The target was a DUF2023 family protein from Planctomycetota, possibly only one domain of it; the binder was a 65-residue minibinder.

Target sequence: MRTDAACLSPAERATVVPDGHQRVFNHHVYEYRKGLRDLALQTLPRRYGPVVVARLDDLDIAYLIYPAGRRNVNVFFGVPECLEIVRRIGKFDLSRYTPEEDFILGIMLGYGRRQQCTRYLDLLGQSDFQSAPQALDPMDRPSRERDEYVCQ

Starting binder: QSLSGAPPIKFPSSLIERKAKLMAENPGNVEVREEVKTNLFERIDDESLMEFMRLYHKFKEELKQ

All structures and outcomes below were computed by a predictive model, and none has been confirmed by experiment.

Here K37F was examined, a mutation in the binder's second helix. Binding to the target was predicted to be greatly diminished by it. In the starting design, K37 lay against the target's R47 and P50. F37 left R47 and settled on G49, P50 and V53, but the binder's M23, R33 and V36 all lost their contacts with P50. The likely reason is bulk: the aromatic ring took space that several neighbors had shared. K37 was kept.

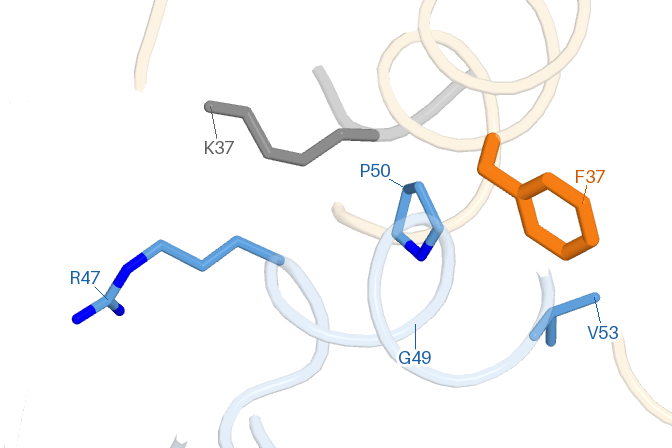
K37F on the binder, with the target's R47, G49, P50 and V53; the old side chain is gray, the new one orange and the target's residues blue. Each close-up shows one of several predicted models, with close polar atoms joined by dashes; only those that persist from model to model count as bonds in the text.

Consider F41L, D46E and M53L, made together. Relative to the running best, still the starting design, the affinity of this binder for the target was predicted to be far lower. F41, on helix 2, had covered the target's R46, G49 and P50; D46, at the start of helix 3, had paired its negative charge with R46 and touched P67; M53, further along helix 3, had packed on V53 and I65. The model could not place the triple mutant with confidence, so its new contacts cannot be read. Leucine offers less surface than phenylalanine, a plausible weakness, but the three mutations were not separated. None was carried forward.

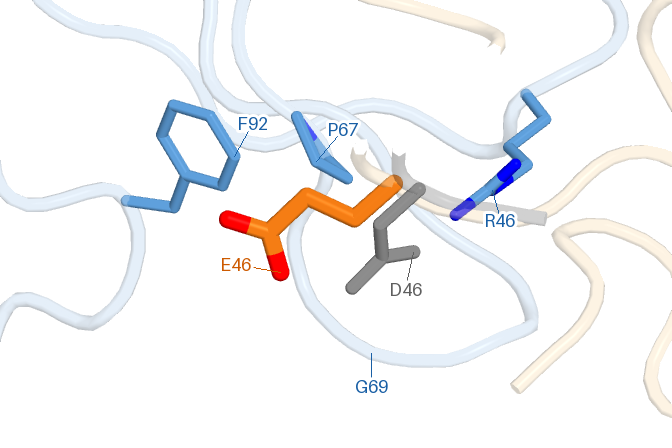
D46E laid onto the earlier design's pose, with the target's R46, P67, G69 and F92.

With H57F applied, binding to the target was presumably much reduced. H57 sits on helix 3 and rested against the target's Y63. F57 rested there too, so the contact survived while the predicted binding did not. What disappeared was the polar character of the side chain, and a plausible inference is that the surroundings of Y63 favor a residue able to hydrogen-bond. H57 stayed in the running best.

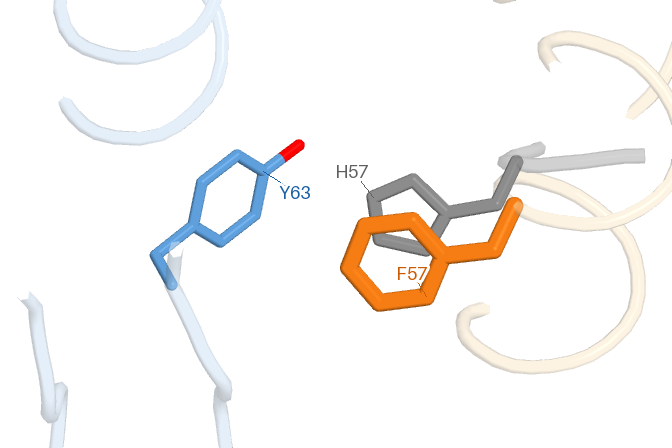
H57F on the binder, beside the target's Y63.

Entry for the R33Y variant of this binder. Verdict: an impaired binder, by prediction, though the loss was less severe than those before it. R33, on helix 2, had laid its long side chain on the target's P50. Y33 gave up P50 and packed on A54 instead. The stiffer aromatic side chain probably could not follow the same surface as the flexible arginine. The mutation was set aside.

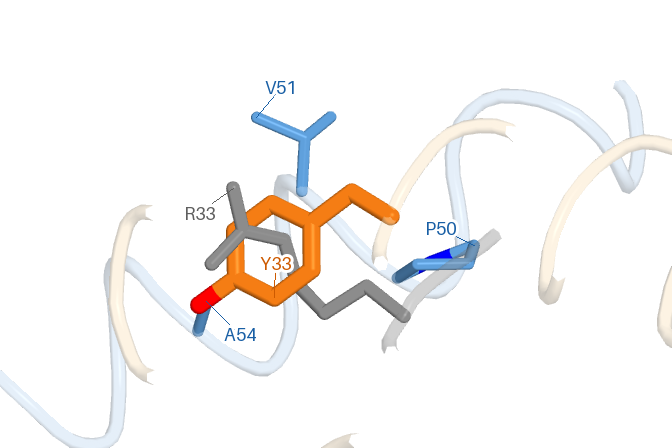
R33Y on the binder, with the target's P50, V51 and A54.

Summary for Y56E: a large setback, as predicted. Y56, on helix 3, had packed on the target's V53 and hydrogen-bonded to D57. E56 formed a hydrogen bond to Y63 instead, the whole binder shifted, and contacts from M23 to P50 and V53, and from R33 to P50, were lost. Placing a negative charge near the acidic D57 probably caused repulsion where there had been a hydrogen bond. Y56 was retained.

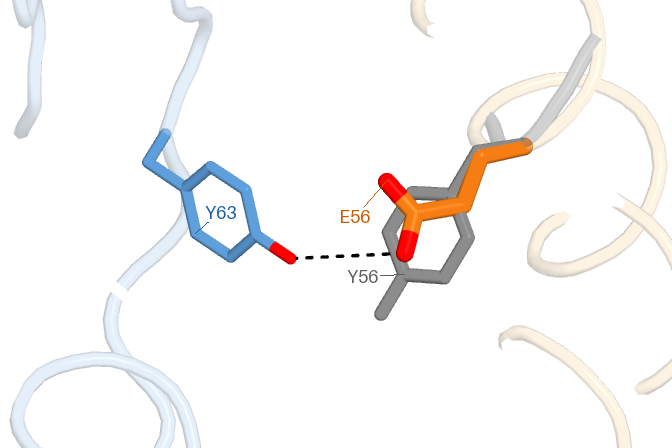
Y56E, with the old binder laid onto the new pose, beside the target's Y63.

R33A left the binder, by prediction, a weaker binder, to a plain rather than a drastic degree. This candidate returned to helix 2 and cut the arginine back to a single methyl group. Where R33 had packed on the target's P50, A33 only grazed it. The simplest inference is lost contact area, since alanine is too short to replace what arginine covered. R33 remained in place.

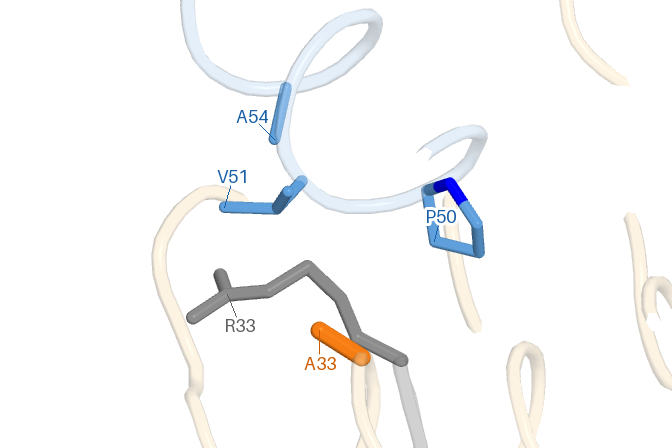
R33A on the binder, with the target's P50, V51 and A54.

Here F41I was examined on its own. Binding to the target was predicted to be greatly diminished by it. F41 had spread across the target's R46, G49 and P50 from helix 2. With isoleucine there, the model no longer settled on a reliable placement, so no replacement contacts can be described. Isoleucine is hydrophobic too, which suggests that greasiness alone was not enough and that the broad, flat aromatic ring mattered. F41 was kept.

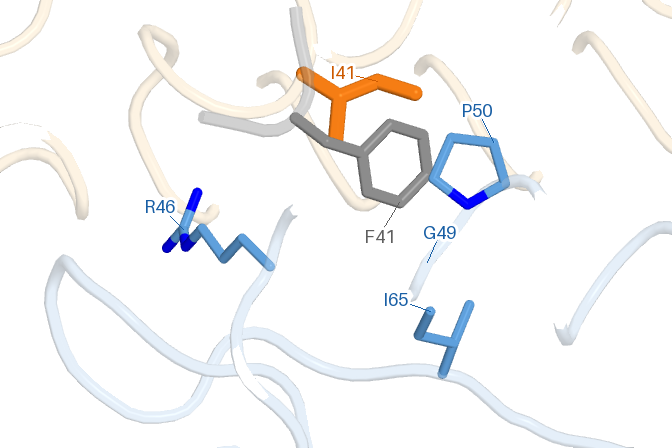
F41I laid onto the earlier design's pose, with the target's R46, G49, P50 and I65.

Consider P8L, in the loop before the binder's first helix. Relative to the running best, the affinity of this binder for the target was predicted to be raised. P8 had packed on the target's R70, and L8 did the same. The one contact gained was at a distance, from the binder's R33 to V51. Leucine is larger and more flexible than proline, which may have let it lie better along R70, but the contacts explain little of the gain. L8 was carried forward into the new running best.

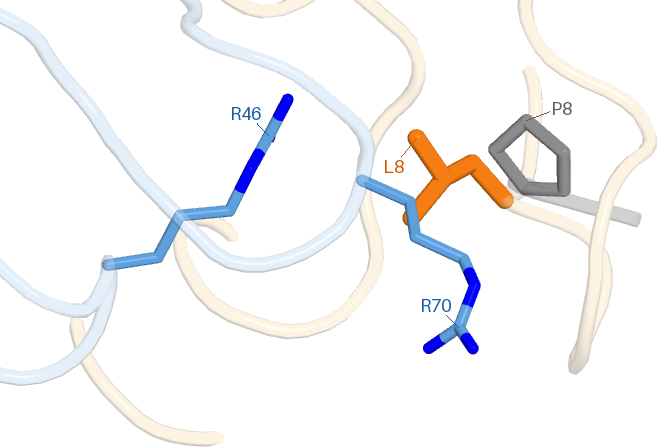
P8L on the binder, with the target's R46 and R70.

With L8I applied, binding to the target was presumably reduced, to a plain degree. Isoleucine has the same number of carbon atoms as leucine, and I8 still packed on the target's R70. The contacts therefore do not account for the loss. The difference lies in shape: isoleucine branches closer to the backbone, and that may have suited this loop less well. The running best kept L8.

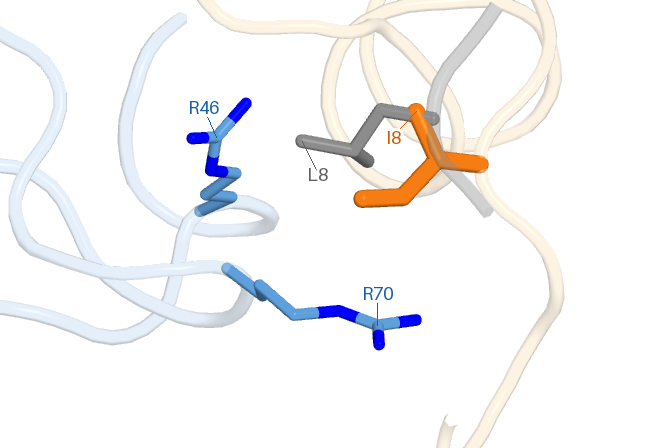
L8I on the binder, with the target's R46 and R70.

Entry for the S2N, R33L and D46W variant of this binder. Verdict: a badly impaired binder, by prediction. S2, near the start of the chain, had only grazed the target's R70, and N2 made no steady contact. L33 kept P50 but exchanged V51 for A54. W46 still packed on P67, yet the salt bridge between D46 and R46 was gone, and the binder's L49 and M50 both lost P67. New contacts from A6 to R71 and from L8 to R46 and R71 did not compensate. Losing the charge pair and crowding P67 with a large ring are likely contributors, though the three mutations cannot be told apart. All were dropped.

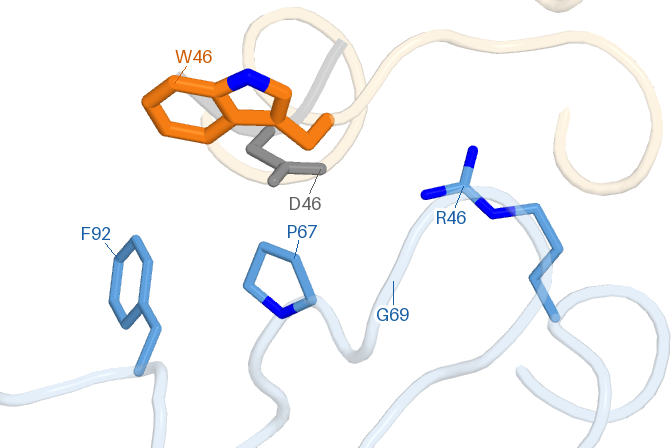
D46W on the binder, with the target's R46, P67, G69 and F92.

Summary for F41V, M50Q and K60R, tried together: a large setback, as predicted. F41 had packed on the target's R46, G49 and P50, and its backbone had hydrogen-bonded to R46. M50, on helix 3, had filled a patch made by Y66, P67 and F92, while K60, near the end of that helix, had formed a salt bridge with D57. No trustworthy placement emerged for the variant. Valine is smaller than phenylalanine, and glutamine brings polarity to a largely hydrophobic patch; either could have hurt. K60R kept the positive charge, so it is harder to fault on charge, but its own effect is unknown. The running best was unchanged.

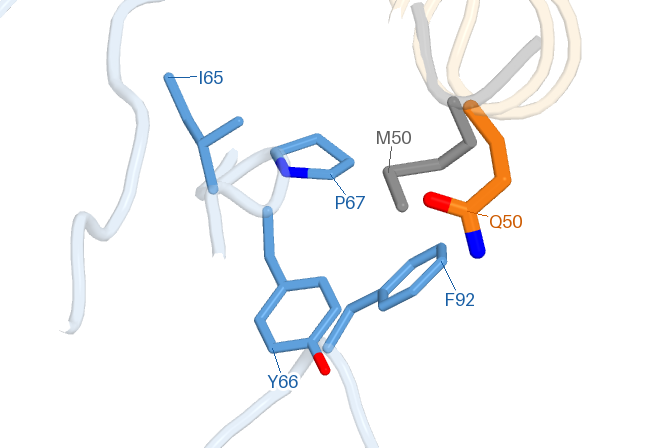
M50Q laid onto the earlier design's pose, with the target's I65, Y66, P67 and F92.

E17S, K37F and L55K together left the binder, by prediction, a weaker binder, though not drastically so. E17 on helix 1 and L55 on helix 3 had no steady contact with the target, and neither did their replacements. F37 dropped R47, held P50 and added V53, while M23 lost P50, and R33 moved from P50 and V51 to A54. As with the earlier K37F candidate, the bulky ring probably displaced neighbors around P50, but the other two mutations may have contributed. None was kept.

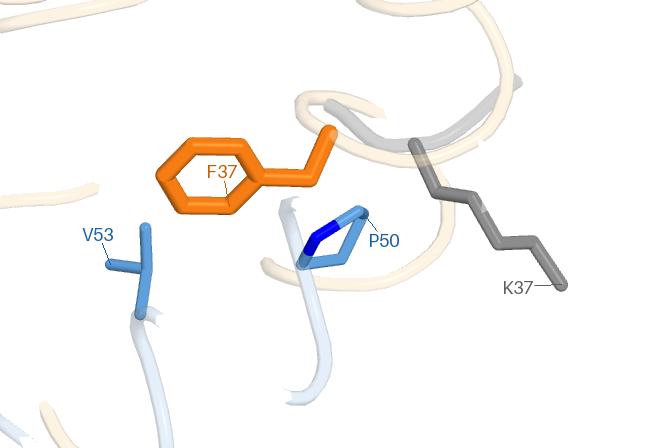
K37F, with the old binder laid onto the new pose, beside the target's P50 and V53.

Here H57Q was examined. Binding to the target was predicted to be enhanced by it. H57 had packed against the target's Y63; Q57 made a hydrogen bond to it instead. R33 also gained contact with A54, while M53 gave up I65. The result fits the earlier failure of phenylalanine at this position: next to Y63, a polar side chain appears more useful than a purely hydrophobic ring. Q57 joined L8 in the new running best.

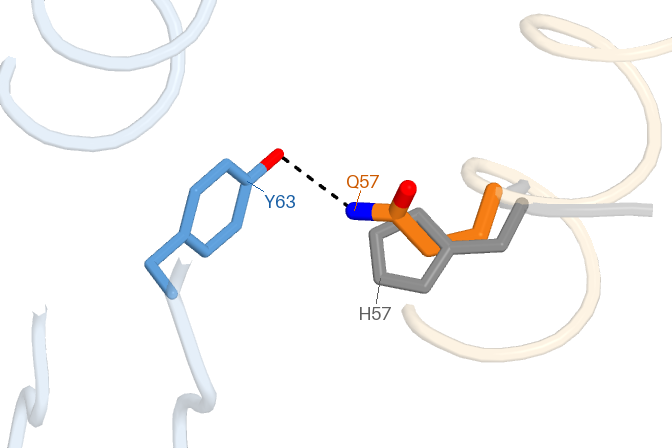
H57Q on the binder, beside the target's Y63.

Consider R33A once more, now with L8 and Q57 in place. Relative to the running best, the affinity of this binder for the target was predicted to be lowered, again to a plain degree. R33 had been packing on both P50 and A54 of the target; A33 barely reached P50. Lost surface remains the likely explanation, and the changed background had not made the arginine dispensable. R33 stayed.

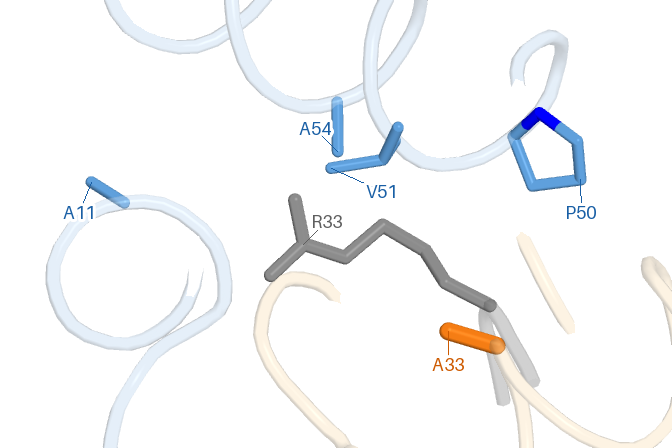
R33A on the binder, with the target's A11, P50, V51 and A54.

With K37F applied to this newer background, binding to the target was presumably much reduced. F37 held P50 but let go of R47, and the binder's M23 and V36 lost P50. There were gains elsewhere: a backbone hydrogen bond from F41 to R46, and packing of M53 on I65 and of Q57 on Y63. They were not enough. Each time phenylalanine had been placed here, M23 had lost P50, which supports crowding as the cause. K37 was kept.

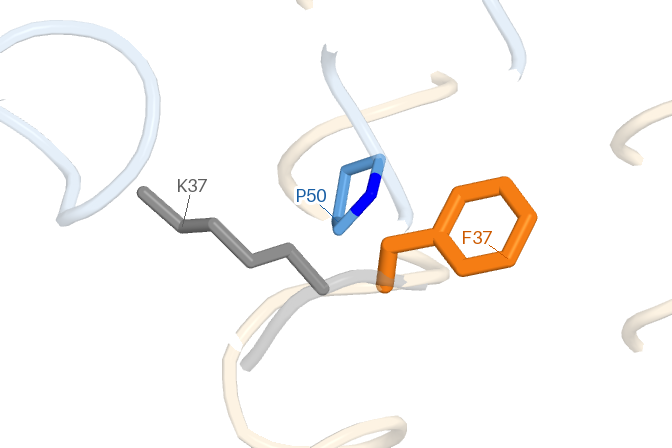
K37F, with the old binder laid onto the new pose, beside the target's P50.

Entry for the P27A variant of this binder. Verdict: an impaired binder, by prediction, to a plain degree. P27 sits in the loop between the first two helices and had no steady contact with the target; neither did A27. The only recorded change was a new contact from D46 to the target's F92, which does not explain a loss. Proline is more rigid than alanine, so the loop may have held the helices less firmly without it. P27 was restored.

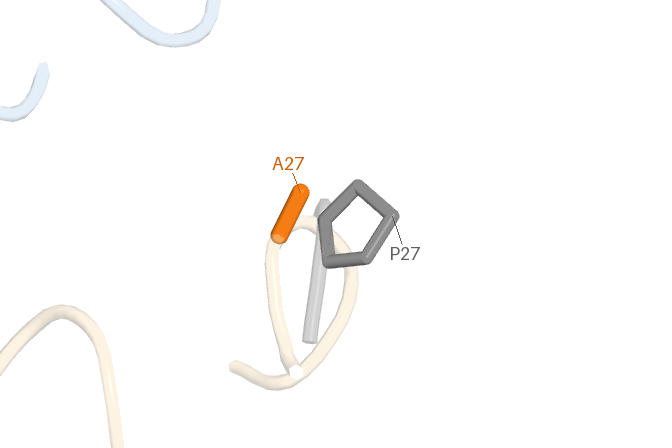
P27A in the binder's loop, with no target residue close enough to be drawn.

Summary for E17R, R33A and F41W, made together: an improvement, as predicted. R17 made no steady contact with the target, as E17 had not. A33 packed on P50 but no longer on A54. W41 covered R46, G49, P50 and I65, where F41 had covered only G49 and P50, and M53 packed on V53 and I65. In exchange, K37 lost P50 and E42 lost R47. The larger aromatic surface of tryptophan is a plausible source of the gain, especially as R33A had twice been unfavorable alone, but this candidate did not isolate it. All three mutations entered the running best.

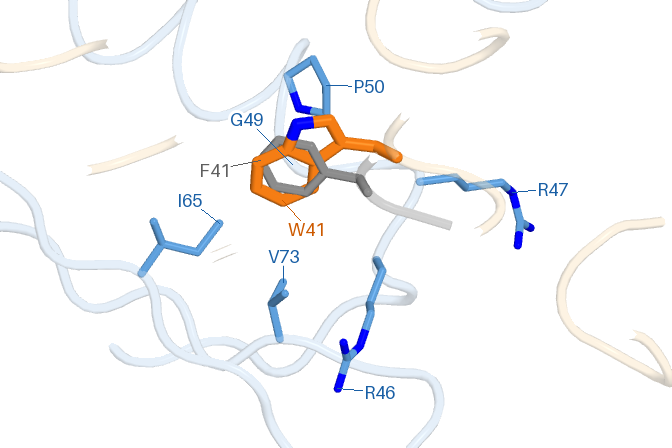
F41W on the binder, with the target's R46, R47, G49, P50, I65 and V73.

W41Y, D45E and Y56A together left the binder, by prediction, a much weaker binder. W41 had held its four-residue patch, D45 in the following loop had only grazed R46, and Y56 had packed on V53 and D57 while hydrogen-bonding to D57. The model gave no dependable placement for the variant. Alanine cannot supply the ring or the side-chain hydrogen bond of Y56, and tyrosine is smaller than tryptophan, so both are reasonable suspects. Their shares cannot be divided, and all three mutations were discarded.

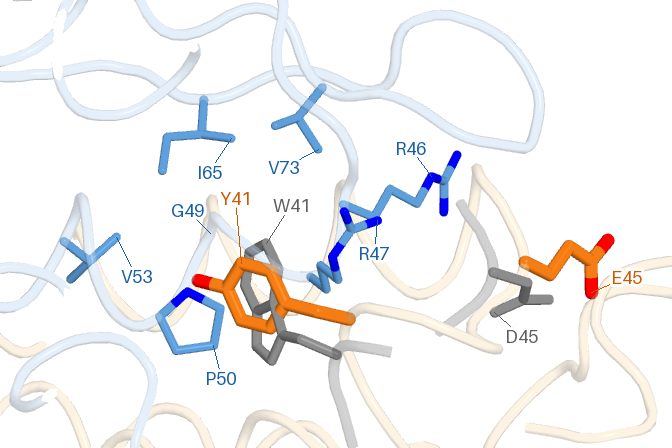
W41Y and D45E on the binder, with the target's R46, R47, G49, P50, V53, I65 and V73.

Here W41F was examined, returning one position to its original residue while R17 and A33 stayed. Binding to the target was predicted to be greatly diminished by it. F41 kept G49 and P50 but lost R46 and I65; E42 regained R47. This isolated the tryptophan's value in the current background: its extra surface probably matters all the more with the small A33 nearby in sequence on the same helix. W41 was retained.

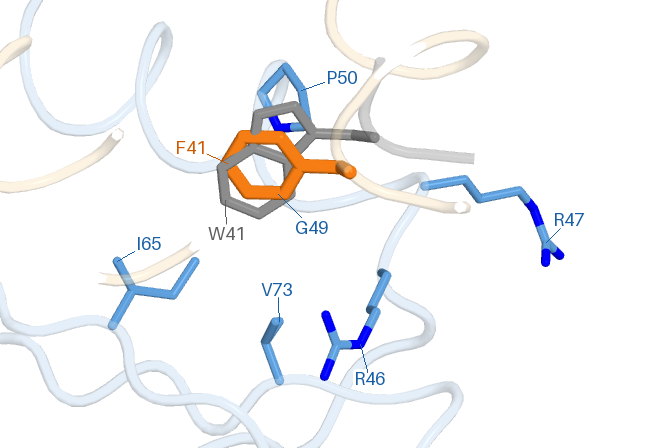
W41F on the binder, with the target's R46, R47, G49, P50, I65 and V73.

The running best at the close carried P8L, E17R, R33A, F41W and H57Q, and was predicted to bind far better than the starting design.

Final binder: QSLSGAPLIKFPSSLIRRKAKLMAENPGNVEVAEEVKTNLWERIDDESLMEFMRLYQKFKEELKQ

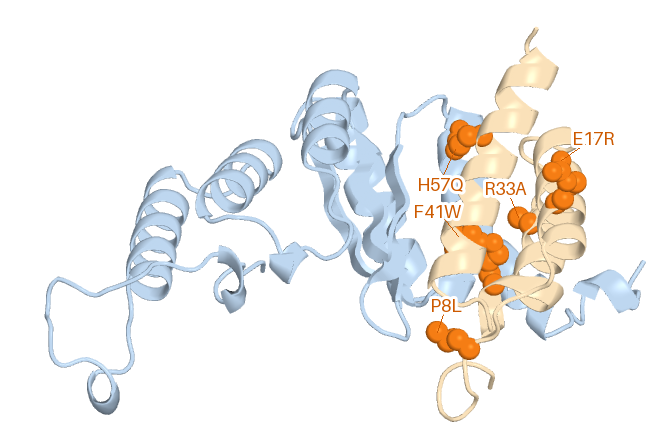
The whole final complex, with the target pale blue, the binder pale orange and the side chains that differ from the start shown as orange spheres.

For this target, the predictions favor a binder whose second helix covers P50 and its surroundings. Position 41 carries much of that role and calls for tryptophan: phenylalanine was clearly poorer in the final background, isoleucine failed alone in the starting one, and leucine, valine and tyrosine failed only in company. Position 37 should stay lysine, since phenylalanine lost in every setting, twice as a lone mutation. Position 33 depends on context: arginine beat alanine beside F41, whereas alanine was accepted alongside W41 and R17.

On helix 3, position 57 favors a polar glutamine that can hydrogen-bond to the target's Y63, and phenylalanine is best avoided. Y56 should keep its ring and its hydrogen bond to D57; glutamate there was strongly unfavorable. D46, paired with R46, and K60, paired with D57, look worth keeping, as does M50 on its hydrophobic patch, though their replacements were tested only in groups. M23, V36 and L49 also contribute packing but were never varied. In the loops, leucine at position 8 is favored over proline and isoleucine, and P27 is worth keeping even though it does not touch the target.